Target: TrpR-like protein YerC/YecD

Target sequence: MNSKLKDAHMDELFEGVLSLTSVEECYNFFEDLCTITELRAMAQRFQVAKMLDEGQIYSDIVKETGASTATISRVNKCLIYGTDGYRMVLDRAKGKA

Starting minibinder: SKDMKILKKLLKKLVEKIVEKYGGNLENIYEMLMEGDAKEVIYDMVIKYFEEDDEDGKEMKKLLKKLSKKEVKKVVEEVFKELMQ

Here is the predicted structure of the unmutated complex.
Amino acid sequence: MNSKLKDAHMDELFEGVLSLTSVEECYNFFEDLCTITELRAMAQRFQVAKMLDEGQIYSDIVKETGASTATISRVNKCLIYGTDGYRMVLDRAKGKA
Amino acid sequence: SKDMKILKKLLKKLVEKIVEKYGGNLENIYEMLMEGDAKEVIYDMVIKYFEEDDEDGKEMKKLLKKLSKKEVKKVVEEVFKELMQ
Repeated sequence: MNSKLKDAHMDELFEGVLSLTSVEECYNFFEDLCTITELRAMAQRFQVAKMLDEGQIYSDIVKETGASTATISRVNKCLIYGTDGYRMVLDRAKGKA
Repeated sequence: SKDMKILKKLLKKLVEKIVEKYGGNLENIYEMLMEGDAKEVIYDMVIKYFEEDDEDGKEMKKLLKKLSKKEVKKVVEEVFKELMQ
């Protein structure tokens, strides 16, 4: 793994995230860590990634999520040639369903 | 131009690799390319989808450095017009 963000403090944060074992624990931790606005923006980007993965078009994604086309394109770049982080999570979710 | 024709052929191969590996909506790929800097996005996609020693990938990188942003966007428009017929 060759992240530009690689740092001991970043590792400590992600180890904290890995200790979470339920959606309830995620709400508790991220509500303390993030502002409401930050958390909603992250949830929006995840919803955009899901809709792109499903093959939905930009206009429908804008209507459903309120995300700008710039945001949608940024997420799509990650899906197509990023670090496969969205792909990994979305694929695991499909395997659970 | 000759360079644009070559890029057009190679860009079709790149788009085919993307669709083959991850599927995807051609319209969404087109929208993404036209939203910003198509040269930068295509270059990054070449790095992801072509092996480092792949001759087509090497040629695409060379053409992307040589052609202007306007020329690359014109190639994108032509490729997607043909692919989405």

All structures and outcomes described here are computed predictions rather than experimental measurements.

## Candidate 1

Q: Which direction does predicted affinity for the target move with the binder substitutions Tyr22Phe/Lys48Glu?

A: Downward. Phe22 keeps the tyrosine's contact with target Arg87 and adds one with target Ile80. Glu48 still lies against target Tyr81, but the charge reversal removes a salt bridge to target Asp84. That is a plausible cause, though the two substitutions are not tested separately. The starting sequence remains the working design.

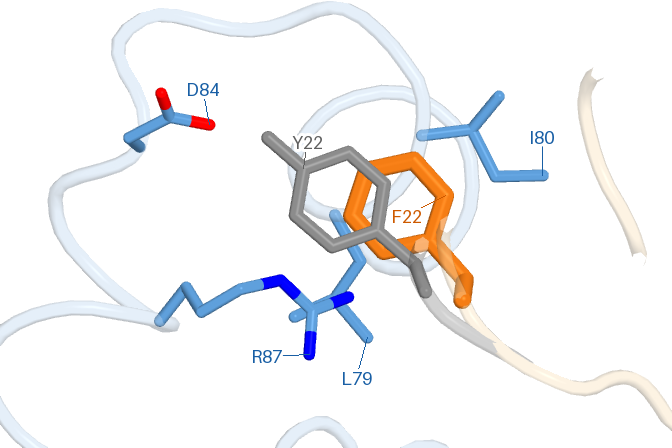
Tyr22Phe, with the old side chain gray, the new one orange, and target Leu79, Ile80, Asp84 and Arg87 blue. In every panel, a dashed line is a polar contact in that particular model; a bond that most other predictions lack is treated as absent in the text.

## Candidate 2

Q: Is the Tyr22Ser/Tyr49Ile variant predicted to bind more tightly than the working design?

A: No, less tightly. In the binder's first helix, the small Ser22 hardly reaches target Arg87. In its third, Ile49 trades a backbone hydrogen bond and packing at target Ile80 for contact with target Tyr81. Binder Val41 and Met45 also lose some packing, and Lys48 its salt bridge, suggesting that the third helix sits less snugly.

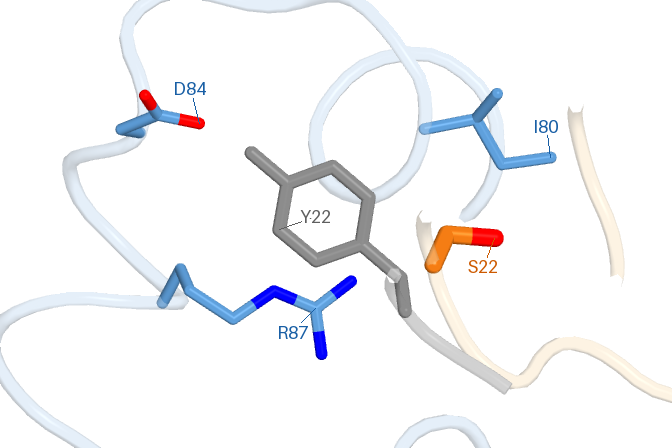
Tyr22Ser beside target Ile80, Asp84 and Arg87.

## Candidate 3

Q: Quick check on Asn28Ile/Lys48Leu: predicted gain, loss, or wash?

A: A large loss. In the working design, Asn28 hydrogen-bonds to the backbone of target Gln56 and rests on target Tyr58, while Lys48 pairs with target Asp84. Hydrocarbon side chains can supply neither polar interaction. This may explain the result, but the variant has no reliable modelled position on the target.

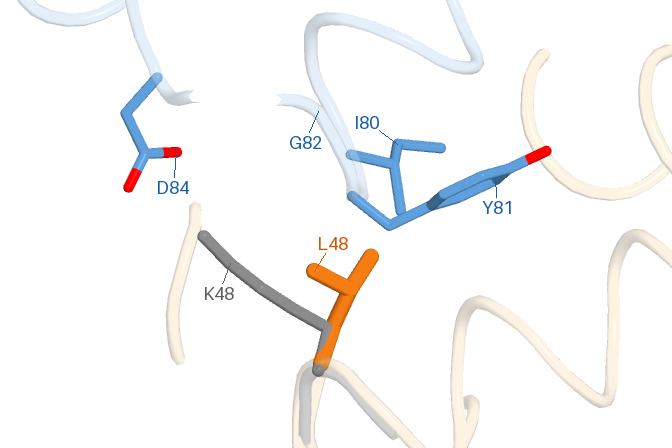
Lys48Leu, overlaid on the working design's pose, with target Ile80, Tyr81, Gly82 and Asp84.

## Candidate 4

Q: What is the computed verdict on Asn25Asp/Glu35Tyr?

A: Strongly detrimental. Asn25, in a binder loop, hydrogen-bonds to the backbone of target Gly55, and Glu35, in the second helix, to target Thr69. Aspartate lacks asparagine's hydrogen-bond donor, and tyrosine may be too bulky beside target Thr69, Ala70 and Ser73. Both explanations are tentative because the variant's placement is uncertain.

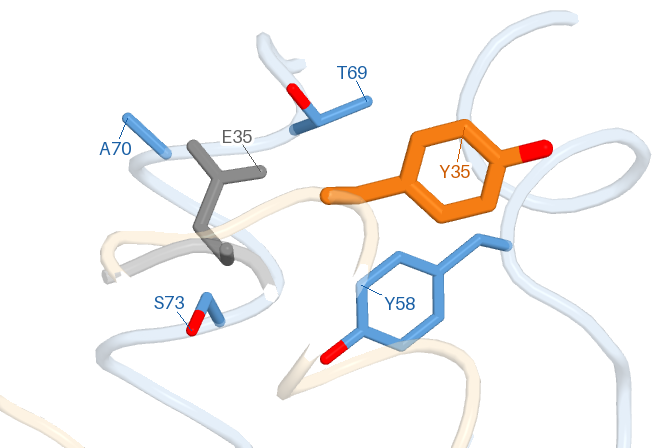
Glu35Tyr with target Tyr58, Thr69, Ala70 and Ser73.

## Candidate 5

Q: Which way does modelled affinity move with Glu31Met/Met45Glu?

A: Sharply downward. Binder Glu31 ordinarily rests against target Tyr58, and binder Met45 covers target Ile80 and Tyr81. No dependable complex emerges for the variant. Burying a carboxylate against that hydrophobic pair would probably be costly, although a contribution from Met31 cannot be excluded.

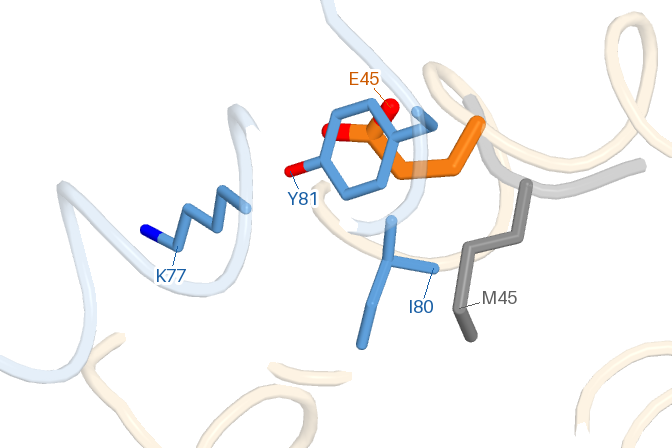
Met45Glu, overlaid on the working design's pose, with target Lys77, Ile80 and Tyr81.

## Candidate 6

Q: Is Ile29Val/Glu35Asn expected to bind more tightly than the working design?

A: No, less tightly. Binder position 29 only grazes target Asn76 and Ile80 with either side chain. Asn35 hydrogen-bonds to target Ser73 and the backbone of target Thr69, but gives up glutamate's packing against those residues and Ala70. The shorter side chain's new bonds may not repay the surface it leaves uncovered.

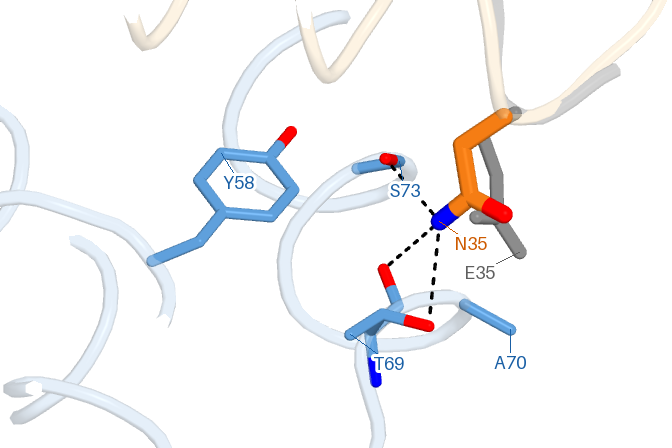
Glu35Asn near target Tyr58, Thr69, Ala70 and Ser73.

## Candidate 7

Q: Is Tyr22Phe/Glu35Pro a predicted gain, loss, or wash?

A: A loss. Phe22 again adds contact with target Ile80, and binder Asn28 gains a backbone hydrogen bond to target Asn76. Pro35, however, makes no lasting contact, abandoning target Thr69, Ala70 and Ser73. Proline also lacks the backbone amide hydrogen used in helices, so it may disturb the binder's second helix.

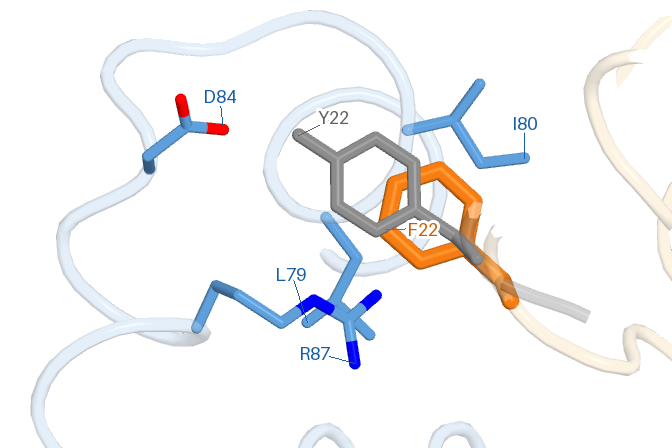
Tyr22Phe alongside target Leu79, Ile80, Asp84 and Arg87.

## Candidate 8

Q: What verdict does the prediction give on Met32His/Glu35Thr?

A: Strongly detrimental. Binder Met32 normally nestles among target Ser73, Asn76, Lys77 and Ile80, where a rigid, polar histidine ring may fit poorly. Threonine is short and branched, and may not reach target Thr69 as Glu35 does. The variant cannot be placed reliably, so its own contacts are unknown.

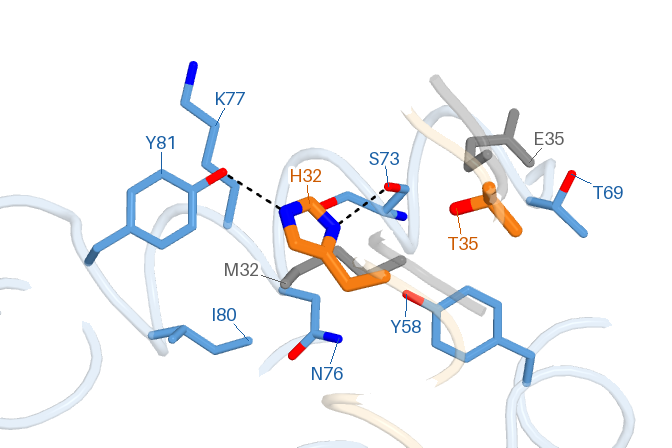
Met32His/Glu35Thr with target residues including Thr69, Ser73, Asn76, Lys77 and Ile80.

## Candidate 9

Q: In which direction does Asp44Gln/Lys48Ile shift predicted affinity?

A: Far downward. Both original residues lean on target Tyr81 from the binder's third helix, and Lys48 also offers a positive charge to target Asp84. Isoleucine cannot keep that salt bridge, which fits the earlier losses involving this position. With no trustworthy model of the complex, the role of Gln44 stays unclear.

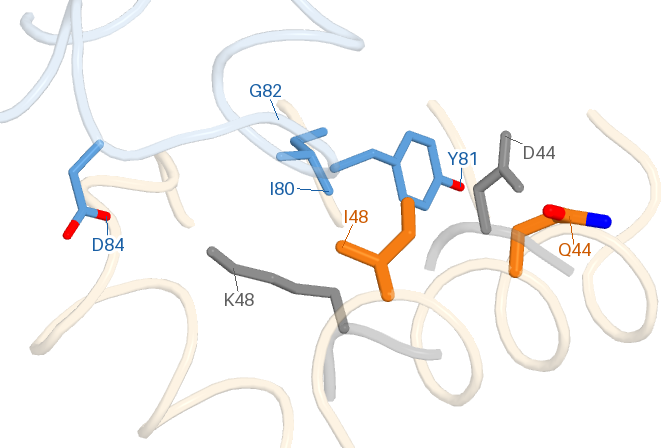
Asp44Gln/Lys48Ile beside target Ile80, Tyr81, Gly82 and Asp84.

## Candidate 10

Q: Is the Glu35Met/Val41Asp variant modelled as binding more tightly than the working design?

A: Yes, more tightly. Val41 simply rests against target Lys77 and Tyr81, whereas Asp41 keeps those contacts while forming a salt bridge with the lysine and a hydrogen bond with the tyrosine. Met35 loses the hydrogen bond to target Thr69 and the contacts with Ala70 and Ser73, but lies against target Tyr58 and Thr69. Binder Lys48 also gains a hydrogen bond to the backbone of target Gly82.

Better charge pairing and the new aromatic contact could both contribute. The two substitutions are carried forward into the working design.

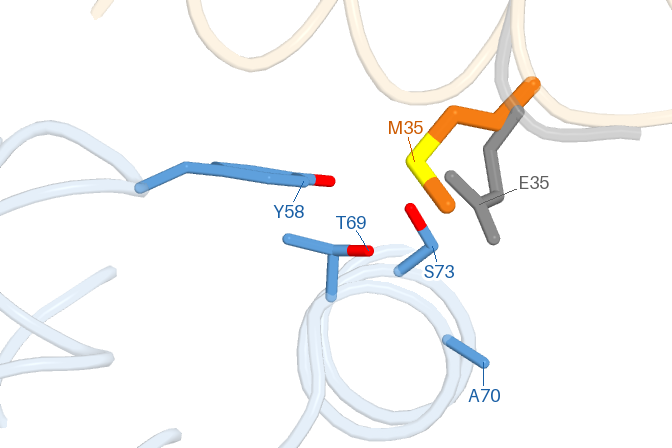
Glu35Met with target Tyr58, Thr69, Ala70 and Ser73.

## Candidate 11

Q: Quick check on Tyr22Phe/Tyr49Arg: computed gain, loss, or wash?

A: A large loss. Phe22 still touches target Arg87. Arg49 preserves the hydrogen bond to the backbone of target Ile80 but no longer packs against that residue, suggesting that the ring of Tyr49 matters beyond positioning a hydroxyl. A new bond from binder Asn28 to the backbone of target Tyr58 does not compensate.

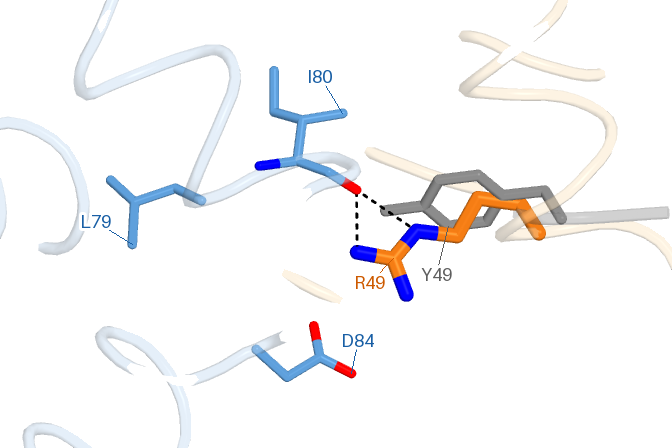
Tyr49Arg near target Leu79, Ile80 and Asp84.

## Candidate 12

Q: What is the predicted verdict on Asn25Phe/Ile29Val?

A: Detrimental. Phe25 stays against target Gly55 but cannot hydrogen-bond to its backbone as asparagine does, which may account for the decline. Val29 remains at the margin of the interface, though it could alter the binder's internal packing. Binder Tyr22 gains contacts with target Asn76 and Leu79 without rescuing the candidate.

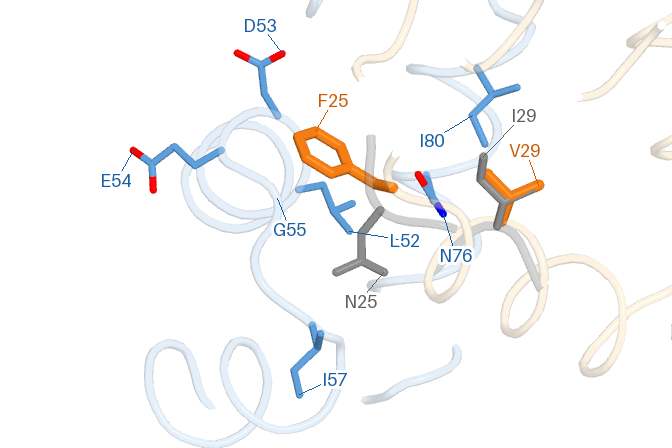
Asn25Phe/Ile29Val with target residues including Gly55, Ile57, Asn76 and Ile80.

## Candidate 13

Q: Which way does computed affinity move with Glu31Gln/Asp44Asn?

A: Upward. Each acid becomes a neutral amide of similar size and keeps its partner: Gln31 lies on target Tyr58, and Asn44 on target Tyr81. These unchanged contacts do not explain the gain. Elsewhere, binder Tyr22 acquires a hydrogen bond to target Asn76 and contact with target Leu79, but the same additions accompany the loss in candidate 12.

One possibility is that neutral groups cost less to shield from water beside aromatic rings. Both substitutions join the working design.

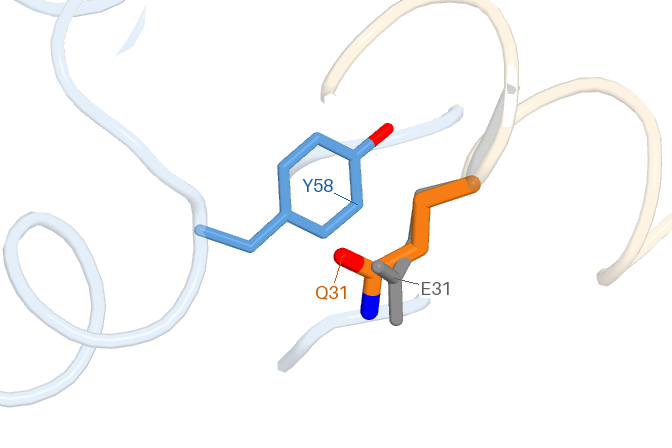
Glu31Gln beside target Tyr58.

## Candidate 14

Q: Is Met32Ile/Asp41Ala predicted to hold the target more tightly than the working design does?

A: No, far less tightly. Ala41 forfeits the salt bridge to target Lys77 and the hydrogen bond to target Tyr81, while the branched Ile32 no longer reaches target Ser73. Among other shifts, binder Met35 leaves target Thr69, and binder Tyr22 moves its hydrogen bond from target Asn76 to Asp84. The second and third helices probably both lose grip.

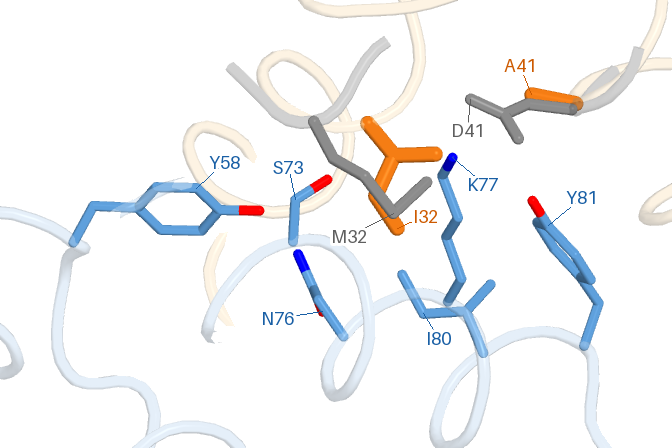
Met32Ile/Asp41Ala with target residues including Ser73, Asn76, Lys77, Ile80 and Tyr81.

## Candidate 15

Q: Does Asn44Met/Met45Tyr come out as a predicted gain, loss, or wash?

A: A large loss. In the working design, both positions touch target Tyr81, and Met45 also meets target Ile80. Enlarging two adjacent side chains may crowd this patch, especially when a flexible methionine becomes a rigid ring. The variant's binding arrangement is too uncertain to confirm a clash.

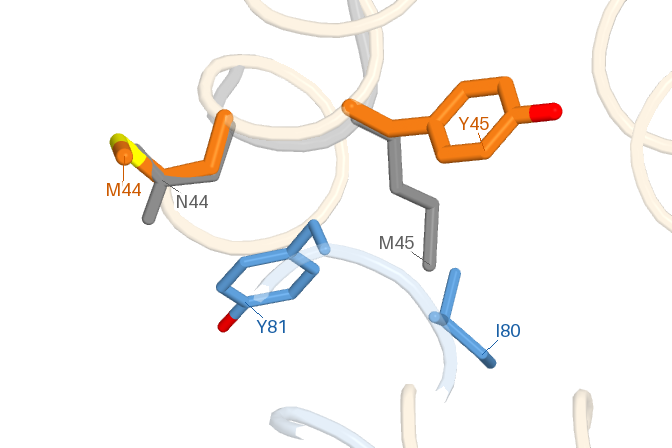
Asn44Met/Met45Tyr beside target Ile80 and Tyr81.

## Candidate 16

Q: What is the computed verdict on Tyr22Phe/Lys48Glu in the current working design?

A: Detrimental, as in the starting design. Phe22 keeps its packing but lacks the hydroxyl that now bonds to target Asn76. Glu48 loses the hydrogen bond to target Gly82 and replaces the salt bridge to target Asp84 with a close, presumably repulsive, pair of negative charges. Target Tyr58 gains a backbone bond from binder Asn28 but loses contact with binder Met35.

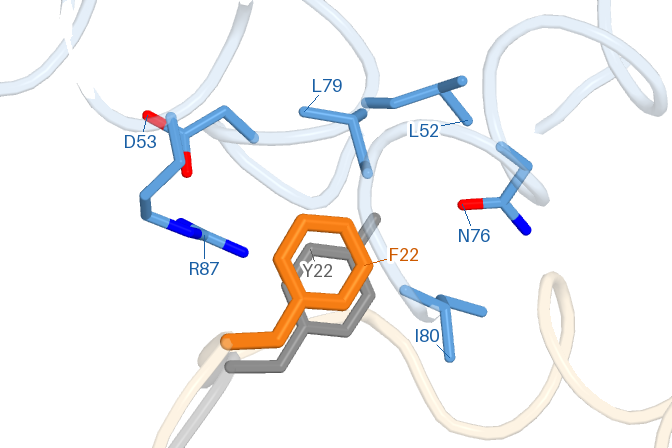
Tyr22Phe with target residues including Asn76, Leu79, Ile80 and Arg87.

## Candidate 17

Q: Where does predicted affinity go with Met35Phe/Lys48Leu?

A: Steeply downward. Met35 lies against target Tyr58 and Thr69, whereas Phe35 only brushes target Ser73, so hydrophobicity alone seems insufficient there. Leu48 retains contact with target Tyr81 but has no charged tip to engage target Gly82 and Asp84. Either change, or both, could drive the decline.

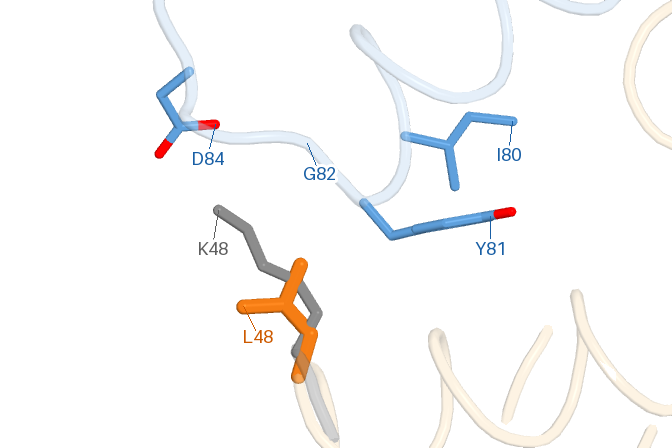
Lys48Leu near target Ile80, Tyr81, Gly82 and Asp84.

## Candidate 18

Q: Is the Ile18Tyr/Asp41Glu variant expected to bind more tightly than the working design?

A: No, less tightly. The direct contacts offer little explanation: Tyr18 still touches target Ile80 and adds a hydrogen bond to target Arg87, while Glu41 keeps the polar links to target Lys77 and Tyr81. Binder Asn28 and Met35 even gain contacts. However, binder Tyr22 lets go of target Asn76, Leu79 and Ile80, perhaps displaced by the larger ring one helical turn away.

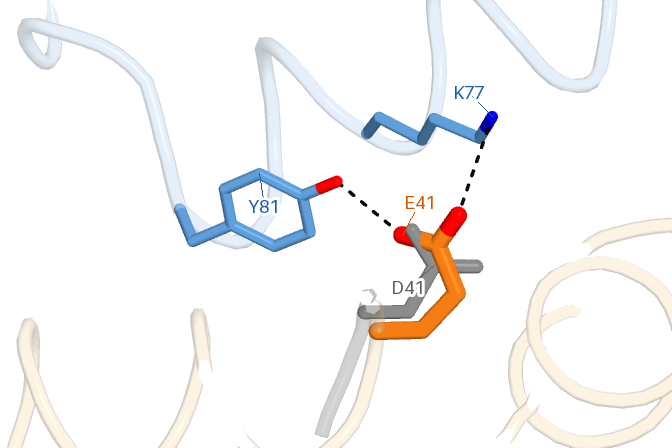
Asp41Glu beside target Lys77 and Tyr81.

## The resulting design

The best design is candidate 13, which carries Glu31Gln/Glu35Met/Val41Asp/Asp44Asn. It is predicted to bind far better than the starting minibinder, and its interface is modelled with confidence.

Final sequence: SKDMKILKKLLKKLVEKIVEKYGGNLENIYQMLMMGDAKEDIYNMVIKYFEEDDEDGKEMKKLLKKLSKKEVKKVVEEVFKELMQ

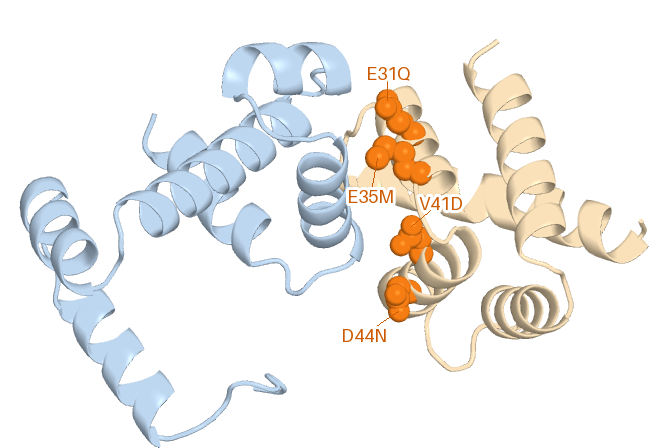
The whole final complex, with the target pale blue, the binder pale orange, and side chains that differ from the start as orange spheres.

## What this target wants from a binder

Because every candidate changes two residues, preferences at single positions are inferences. The predictions favor hydrophobic cover for target Ile80, supplied by binder Ile18, Tyr22, Met32, Met45 and Tyr49. Flexible methionines seem to suit positions 32 and 45, while the tyrosines add hydrogen bonds to target Asn76 and the Ile80 backbone.

Around that core, they favor matched charges: binder Asp41 for target Lys77, and binder Lys48 for target Asp84. Binder Asn25 and Asn28 provide small amides for the target backbone at Gly55 and Gln56. Neutral Gln31 and Asn44 are jointly preferred to the original acids beside target Tyr58 and Tyr81, and binder position 35 appears to need a long, unbranched side chain such as methionine.

The predictions argue against removing or reversing the binder's charge at 48, replacing its tyrosines at 22 and 49, or making 25 and 28 hydrophobic. They also disfavor short or ring-bearing side chains at 35, histidine or isoleucine at 32, an acid at 45, and extra bulk at 18, 44 or 45.